The target is a GCN5-related N-acetyltransferase from Candidatus Contendobacter odensis.

Target sequence: MNAEVVLTMKVKIKRLKEDRADLFFDLMATIYSDSDYMLIEPNEVQQGKTKIKEMVINLLKQANSTILVAELNGFLVGFVLAKGGEYNRNHHCAYLVIGIRKDYQGRGIGKQLLEAIDVWAQKTNITRLELTVAQDNQPARVLYEKSGYVEDGMRKKSLYISGYYKDEIYMSKIFT

Starting minibinder sequence: MSDSEAIFLVFIRFLKKKGFKSVEELYRAFYSFKDLFGVLGFDVEVLERFFNRYIKEFEKKRR

Computed backbone of the complex, before any changes:
């Protein structure tokens, strides 16, 4: 029996350490600018950069929260952020945000990030992972369904885009 | 300036570097930014007010 050809791009998944908040900011800049964005910051954006790094560090100090990053050849190419609930009644839940650089999408990195956050959730007091995805984002919906997420409901008209309302889908994954 | 305004300026810098192709792209970029910064703990209602003001000025310049 011949081995099946592996088409996924393998990355290293690491917990973002607090002293590397600068690298996470650079990853954000790359994802949101769709470029190898090198920030030579005017004074007016330094306050925002400093505040963003502060909030990242504060999240990383929370026991029920984390950021995992995907590294390829020394560069960060994607992340998954898990923000745990703030109260005793929901501290077992974490909300996810996932971002991957455009040039690295569709290569199995999202699946690897979701597998790593599952391991993290099982090692902590997190038994419910949840997220929201735009109804028309079919690639993301397929990824989440294949990763064991189920739809919990539709948030109708939760997005307003250029004169039109769009729907979002709540999805969750439960560990027993 | 307020922390919310400072954060919004970072977002605008990212968008200017990327370039704008349509108003739809602006809204989608903003909603992705808002989702991330909402979970980080920013006041997303204030960010949305800054964006609504920005989009109005953007549309006026295109006249």

Every structure here, and every gain, loss or unchanged result, is a computed estimate rather than a measurement.

What happens when binder isoleucine 7 goes to valine and tyrosine 27 to glutamate? Predicted affinity holds about steady, so the starting design remains the incumbent, the one on which the next mutant is built. In the first helix, the shorter Val7 keeps target Ile52 but loses Gly48 and Lys51. In the second, Glu27 gives up target Tyr160 but hydrogen-bonds to Ser162, which may offset the losses.

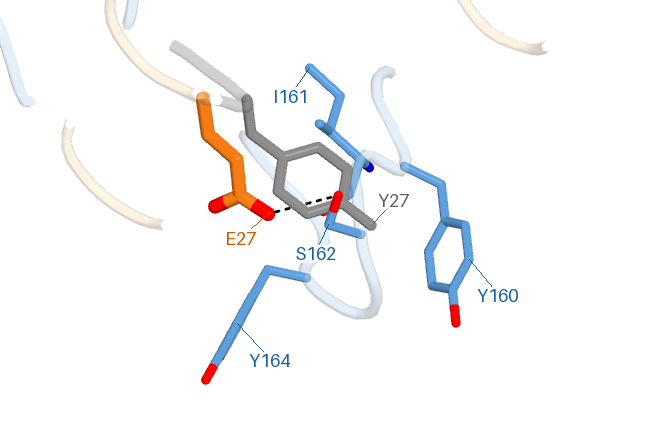
Tyrosine 27 to glutamate, with the old side chain in gray, the new in orange, and target Tyr160, Ile161 and Ser162 in blue. Dashes in these pictures mark polar contacts in a single prediction; the discussion ignores those that don't recur across predictions.

How does serine 32 to histidine, in the binder's second helix, fare? It is predicted to boost binding, and this mutant becomes the incumbent. Serine made a backbone hydrogen bond to target Tyr32, whereas histidine bonds to both Tyr32 and the backbone of target Ile98. Its longer, polar side chain seems suited to bridging the two.

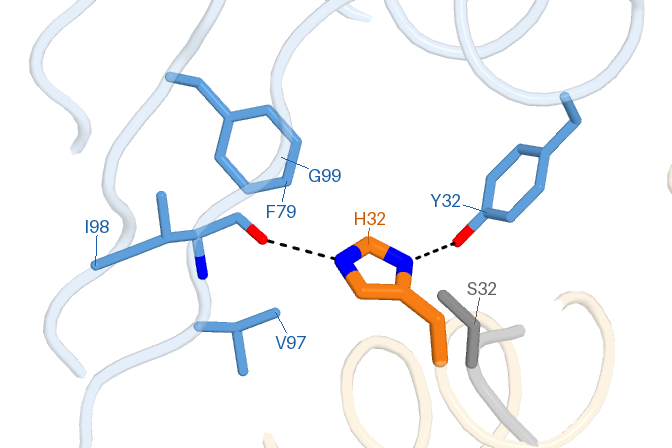
Serine 32 to histidine, near target Tyr32, Phe79, Val97 and Ile98.

What of phenylalanine 14 to histidine with glycine 41 to threonine? Predicted affinity decreases sharply. Phe14, in the binder's first helix, lay against target Phe25, Met28, Ala29 and Tyr32. Histidine bonds to Tyr32 and meets Leu39 but abandons the other three. Binder loop position 41 only grazes the target either way, so lost hydrophobic contact is the likelier cause.

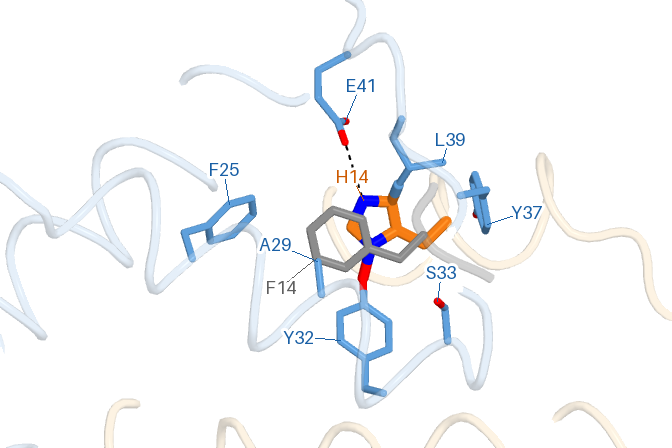
Phenylalanine 14 to histidine, near target Phe25, Ala29, Tyr32 and Leu39.

What follows from alanine 6 to leucine and tyrosine 31 to isoleucine? The predicted effect is negative. Leu6 adds contact with target Glu44. Ile31, however, keeps only target Leu159, losing tyrosine's contacts with Tyr160 and Ile161 and its hydrogen bond to the Tyr160 backbone. A short, nonpolar side chain may lack the reach this position needs.

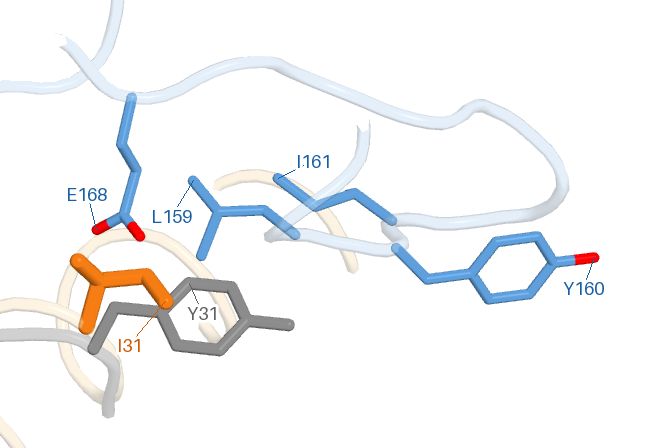
Tyrosine 31 to isoleucine, beside target Leu159, Tyr160 and Ile161.

And alanine 29 to proline with tyrosine 31 to arginine? Predicted affinity increases, and both edits enter the incumbent. Arg31 leaves target Tyr160 and Ile161, hydrogen-bonds to the side chain and backbone of Thr132, meets Val133 and forms a salt bridge with Glu168. Binder position 29 stays marginal to the interface, so the new polar contacts are the more plausible cause, though neither edit is tested alone.

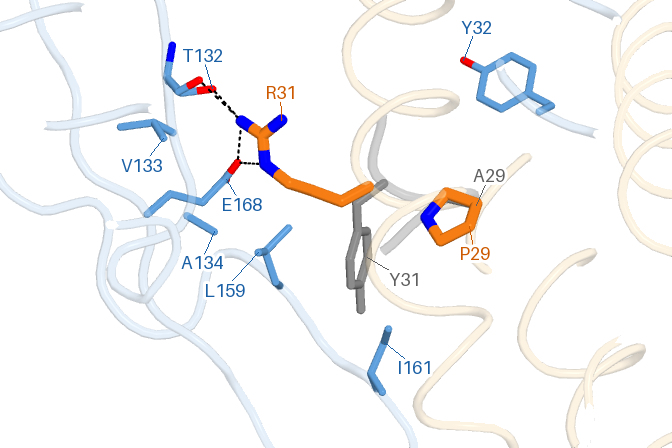
Tyrosine 31 to arginine and alanine 29 to proline, with target Tyr32, Thr132 and Glu168.

What if tyrosine 27 goes to glutamate while histidine 32 returns to serine? The pair is predicted to diminish binding greatly. Ser32 still bonds to target Tyr32 but no longer reaches Phe79, Val97 or the Ile98 backbone. Glu27 loses target Leu159, and binder Arg31 loses its bonds to target Thr132, suggesting that the disruption spreads to a neighbour.

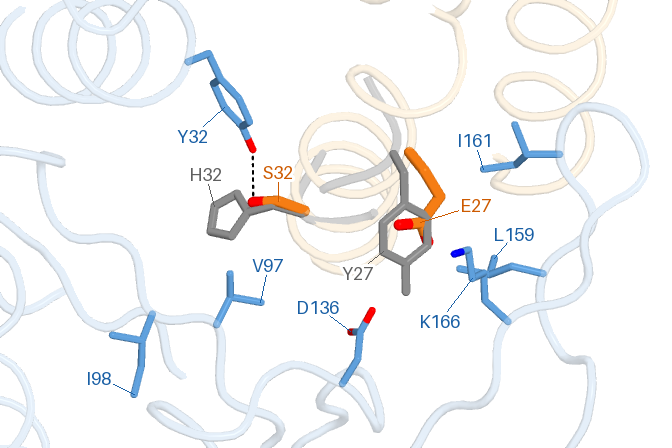
Tyrosine 27 to glutamate and histidine 32 to serine, with target Tyr32, Ile98, Ile161 and Lys166.

How does histidine 32 to phenylalanine do alongside glutamate 59 to glutamine? Predicted affinity decreases. Phe32 adds contacts with target Ile31 and Gly99, but its ring cannot make histidine's hydrogen bonds to target Tyr32 and Ile98. Position 59, in the binder's third helix, hardly meets the target, which points to those bonds mattering more than the extra contact.

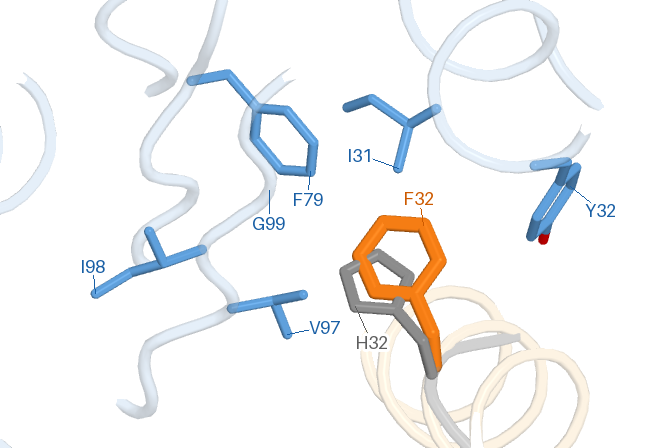
Histidine 32 to phenylalanine, among target Ile31, Tyr32, Phe79 and Ile98.

What does tyrosine 27 to glutamate do alone? The predicted effect is neutral, and the incumbent stays. Glu27 loses target Leu159, keeps Ile161 and pairs its charge with Lys166. This implicates serine 32, alone or in combination, in the earlier double mutant's steep drop.

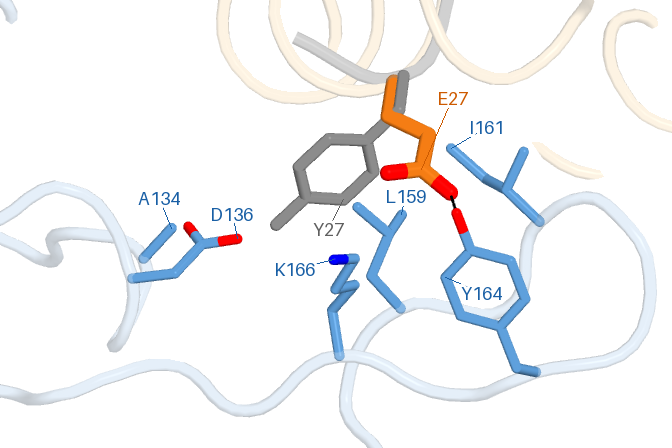
Tyrosine 27 to glutamate, near target Leu159, Ile161 and Lys166.

What about phenylalanine 14 to leucine together with tyrosine 27 to glutamate? Predicted affinity is essentially unchanged, and neither edit is kept. Leu14 holds target Ala29 and Tyr32 while exchanging Phe25 and Met28 for Ser33 and Ile40, and Glu27 again pairs with target Lys166. Hydrophobic character may matter more at binder position 14 than a ring or any particular contact.

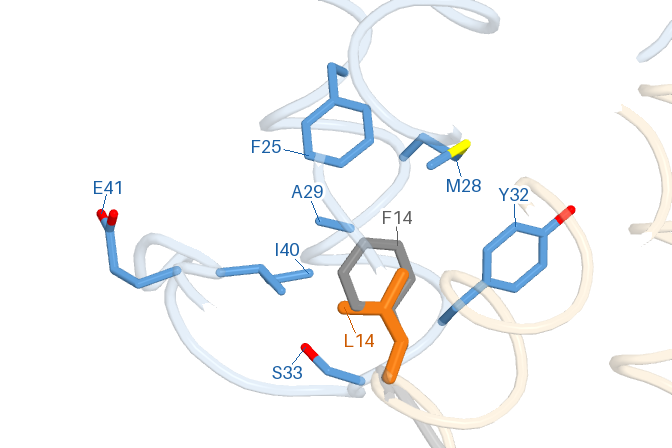
Phenylalanine 14 to leucine, with target Phe25, Met28, Ala29, Tyr32 and Ile40.

Where do phenylalanine 14 to tyrosine, lysine 17 to methionine and proline 29 to histidine lead? Together they are predicted to diminish binding. Tyr14 gains target Leu39 but loses Met28 and Tyr32. Met17 gives up target Ser33, and binder His29 only skims the surface. A hydroxyl may be unwelcome in the hydrophobic patch, but the three edits cannot be separated.

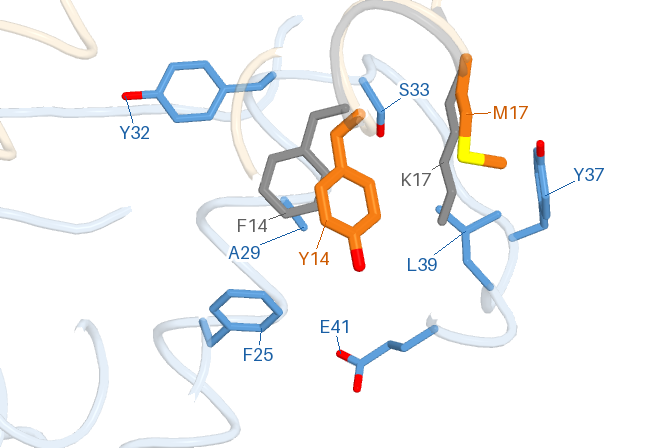
Phenylalanine 14 to tyrosine and lysine 17 to methionine, near target Phe25, Tyr32, Ser33 and Leu39.

What comes of phenylalanine 51 to asparagine, in the binder's third helix? The predicted effect is strongly negative. Phenylalanine rested against target Ile161, while asparagine finds no lasting partner on the target, and new salt bridges to target Asp136 and Lys166 do not compensate. That lost contact hardly explains so large a drop; a small polar residue may also weaken the binder's own core.

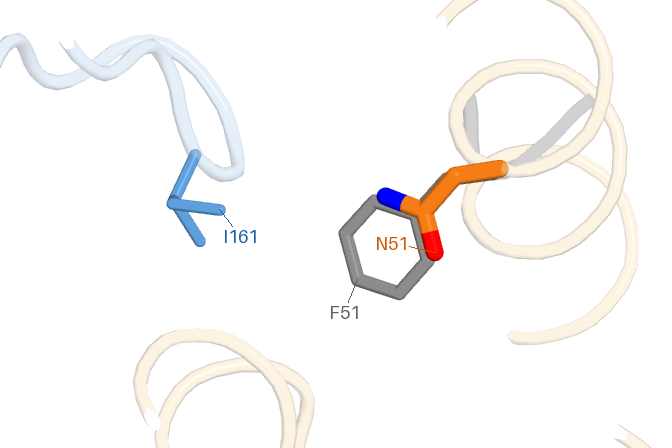
Phenylalanine 51 to asparagine, beside target Ile161.

How do tyrosine 27 to histidine and leucine 40 to methionine compare with the incumbent? Predicted binding is much the same, so it stays. His27 retains only target Ile161, and Met40 meets target Met55 as leucine did. Binder Phe51 also loses its contact with target Ile161, supporting the idea that its value lies elsewhere.

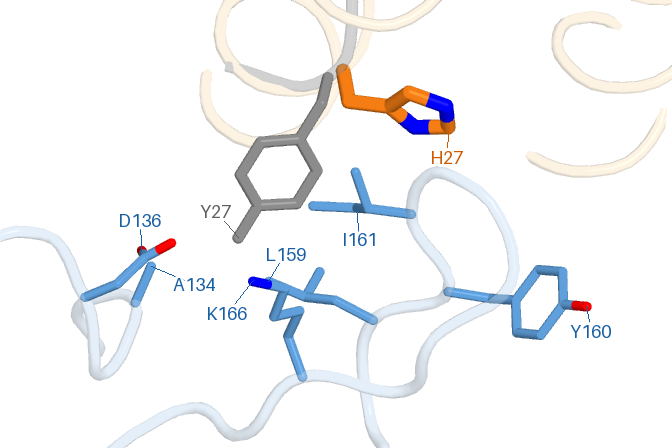
Tyrosine 27 to histidine, near target Leu159, Ile161 and Lys166.

What is the effect of arginine 13 to tyrosine with valine 39 to alanine? Predicted affinity increases, giving a new incumbent. Tyr13 gives up a salt bridge with target Glu41, but lies along Glu41, Pro42 and Val45 and hydrogen-bonds to the Ile40 backbone. The small Ala39 withdraws from target Lys83, Tyr95 and Val97, while its neighbour Leu40 gains target Val56, Leu59 and Leu81. Either the tyrosine's fit or the closer seating of Leu40 could be responsible.

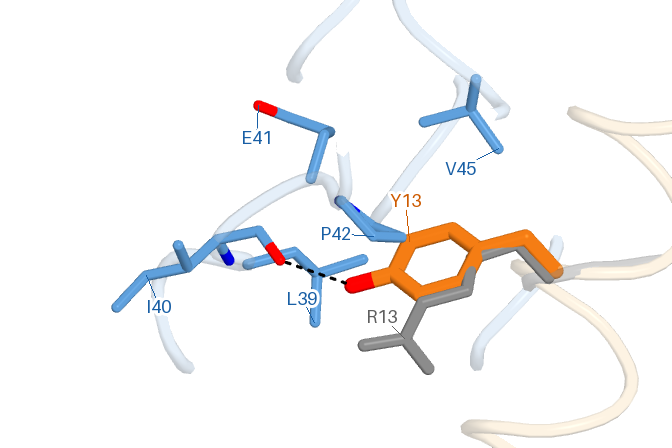
Arginine 13 to tyrosine, along target Ile40, Glu41, Pro42 and Val45.

What happens with alanine 6 to leucine, tyrosine 27 to glutamate and aspartate 35 to glutamine? This mutant's predicted effect is negative. Leu6 stays on target Gln47, but binder Met1 loses its hold there, and Glu27 has no stable target contact. Gln35 bonds to target Thr132 instead of Tyr95, while binder Arg31 loses its bond to the Thr132 backbone, so the two may compete.

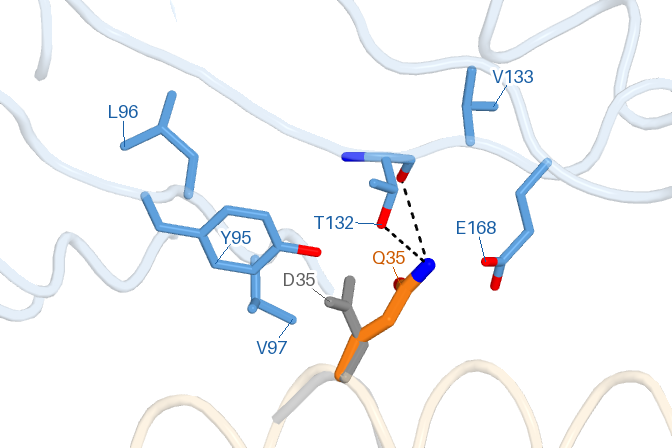
Aspartate 35 to glutamine, with target Tyr95, Val97 and Thr132.

And phenylalanine 14 to leucine paired with leucine 36 to serine? Predicted affinity decreases steeply. Leu14 keeps only target Ala29 and Tyr32. Binder Leu36 nestled among target Met28, Phe79 and Val97, which the small, polar serine scarcely reaches, and binder His32 loses its bond to target Tyr32. Since leucine 14 was tolerated earlier, vacating this hydrophobic site is the likelier cause.

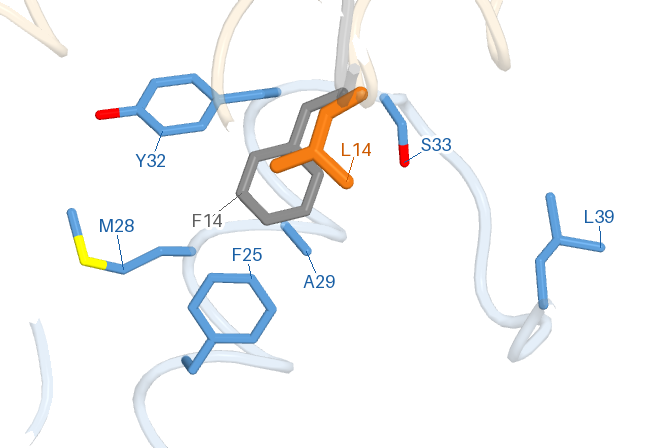
Phenylalanine 14 to leucine, near target Phe25, Met28, Ala29 and Tyr32.

What results from isoleucine 7 to alanine, histidine 32 to serine and aspartate 35 to glutamine? The predicted effect is about neutral, and the incumbent stands. Ala7 keeps only target Ile52, Ser32 loses target Phe79, Val97 and Ile98, and Gln35 again switches from target Tyr95 to Thr132. Earlier mutants bringing in Ser32 or Gln35 fared poorly, and the contacts do not explain why this one holds up.

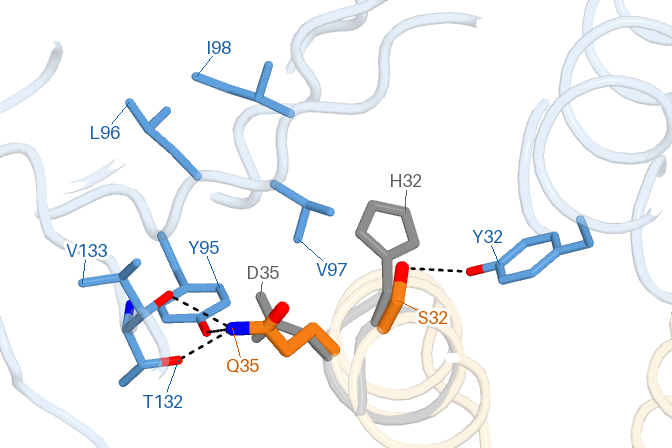
Aspartate 35 to glutamine and histidine 32 to serine, with target Tyr32, Tyr95, Ile98 and Thr132.

How does phenylalanine 14 to tryptophan fare? Predicted affinity stays level, so phenylalanine remains. The larger ring still covers target Phe25, Met28, Ala29 and Tyr32, though not Leu39. This patch apparently accepts hydrophobic side chains of several sizes.

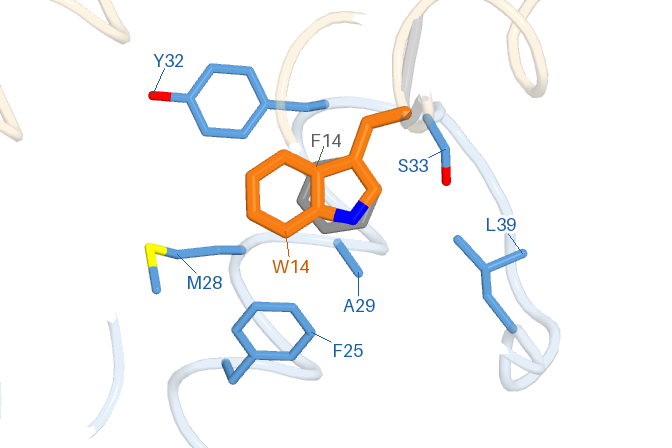
Phenylalanine 14 to tryptophan, against target Phe25, Met28, Ala29 and Tyr32.

What about histidine 32 to leucine? This edit is predicted to diminish binding. Leu32 still touches target Tyr32, with a backbone hydrogen bond, but loses Phe79, Val97 and the bond to Ile98. As with phenylalanine, a nonpolar side chain seems a poor substitute for histidine's polar ring.

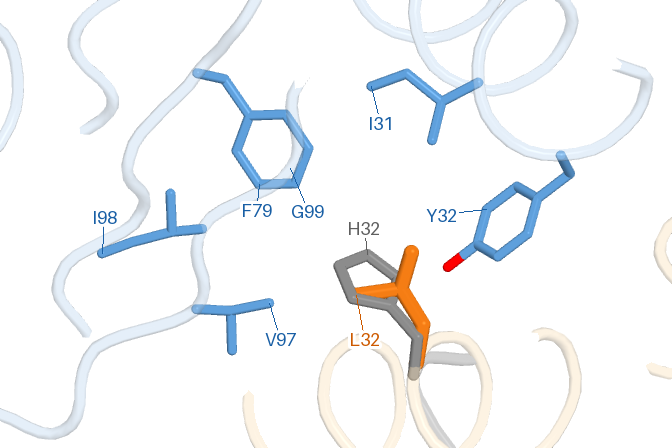
Histidine 32 to leucine, among target Tyr32, Phe79, Val97 and Ile98.

What do tyrosine 27 to glutamate, phenylalanine 37 to methionine and phenylalanine 42 to valine do together? They are predicted to boost binding, and all three enter the incumbent. Glu27 lets go of target Tyr160 and Ile161, the flexible Met37 keeps target Met28 and Ile52, and Val42, in a binder loop, keeps target Met55 but loses Lys51. Binder Asp3 regains a hydrogen bond to target Gln47, but the contacts offer no clear explanation, and no single edit can be credited.

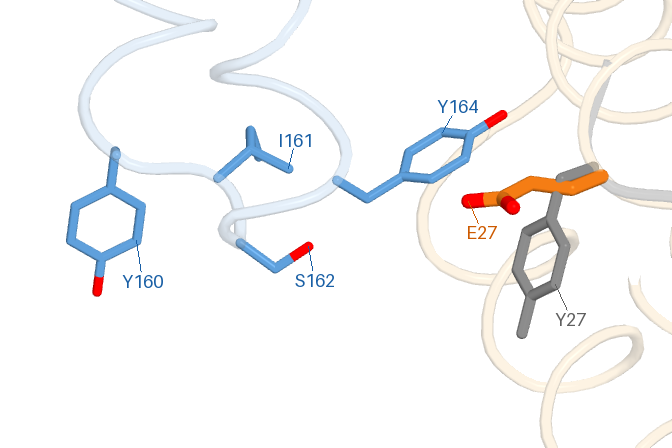
Tyrosine 27 to glutamate, beside target Tyr160, Ile161 and Ser162.

This mutant is the best design overall, with predicted binding far better than that of the starting minibinder.

Final sequence: MSDSEAIFLVFIYFLKKKGFKSVEELERPFRHFKDLMGALGVDVEVLERFFNRYIKEFEKKRR

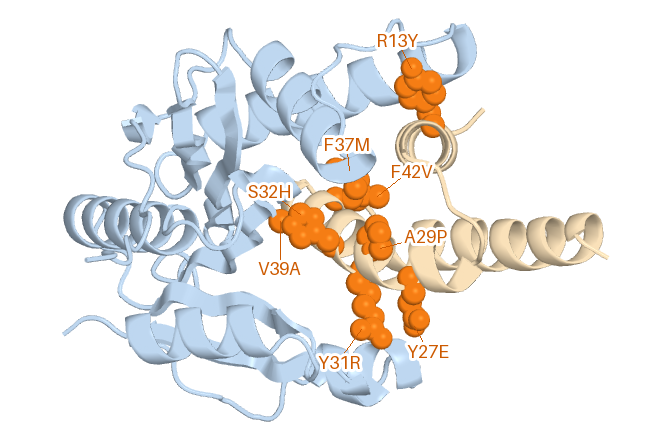
The final complex, with the target in pale blue, the binder in pale orange and side chains that differ from the start as orange spheres.

Against this target, the predictions favor a hydrophobic face across the binder's first two helices. Binder Ile7, Val10, Phe14 and Met37 cover the target helices bearing Phe25, Met28 and Ile52, while binder Leu36 and Leu40 extend to target Phe79, Leu81 and Val97. Binder position 14 accepts phenylalanine, tryptophan or, in one setting, leucine. Beside this face, the predictions favor rings that hydrogen-bond to the target's backbone: His32 to target Ile98, and Tyr13, introduced with Ala39, to target Ile40. Binder Asp35 bonds to target Tyr95, and binder Asp3, Lys18 and Arg28 pair with target Lys51, Asp34 and Asp136, respectively. Binder Arg31 is favored together with Pro29, although its contacts do not persist in the final model, and position 27 is permissive.

The predictions argue against nonpolar replacements for binder His32, and against asparagine in place of Phe51, even though that residue lies outside the final interface. On the weaker evidence of combined edits, they also disfavor histidine or tyrosine at binder position 14, isoleucine at 31 and serine at 36.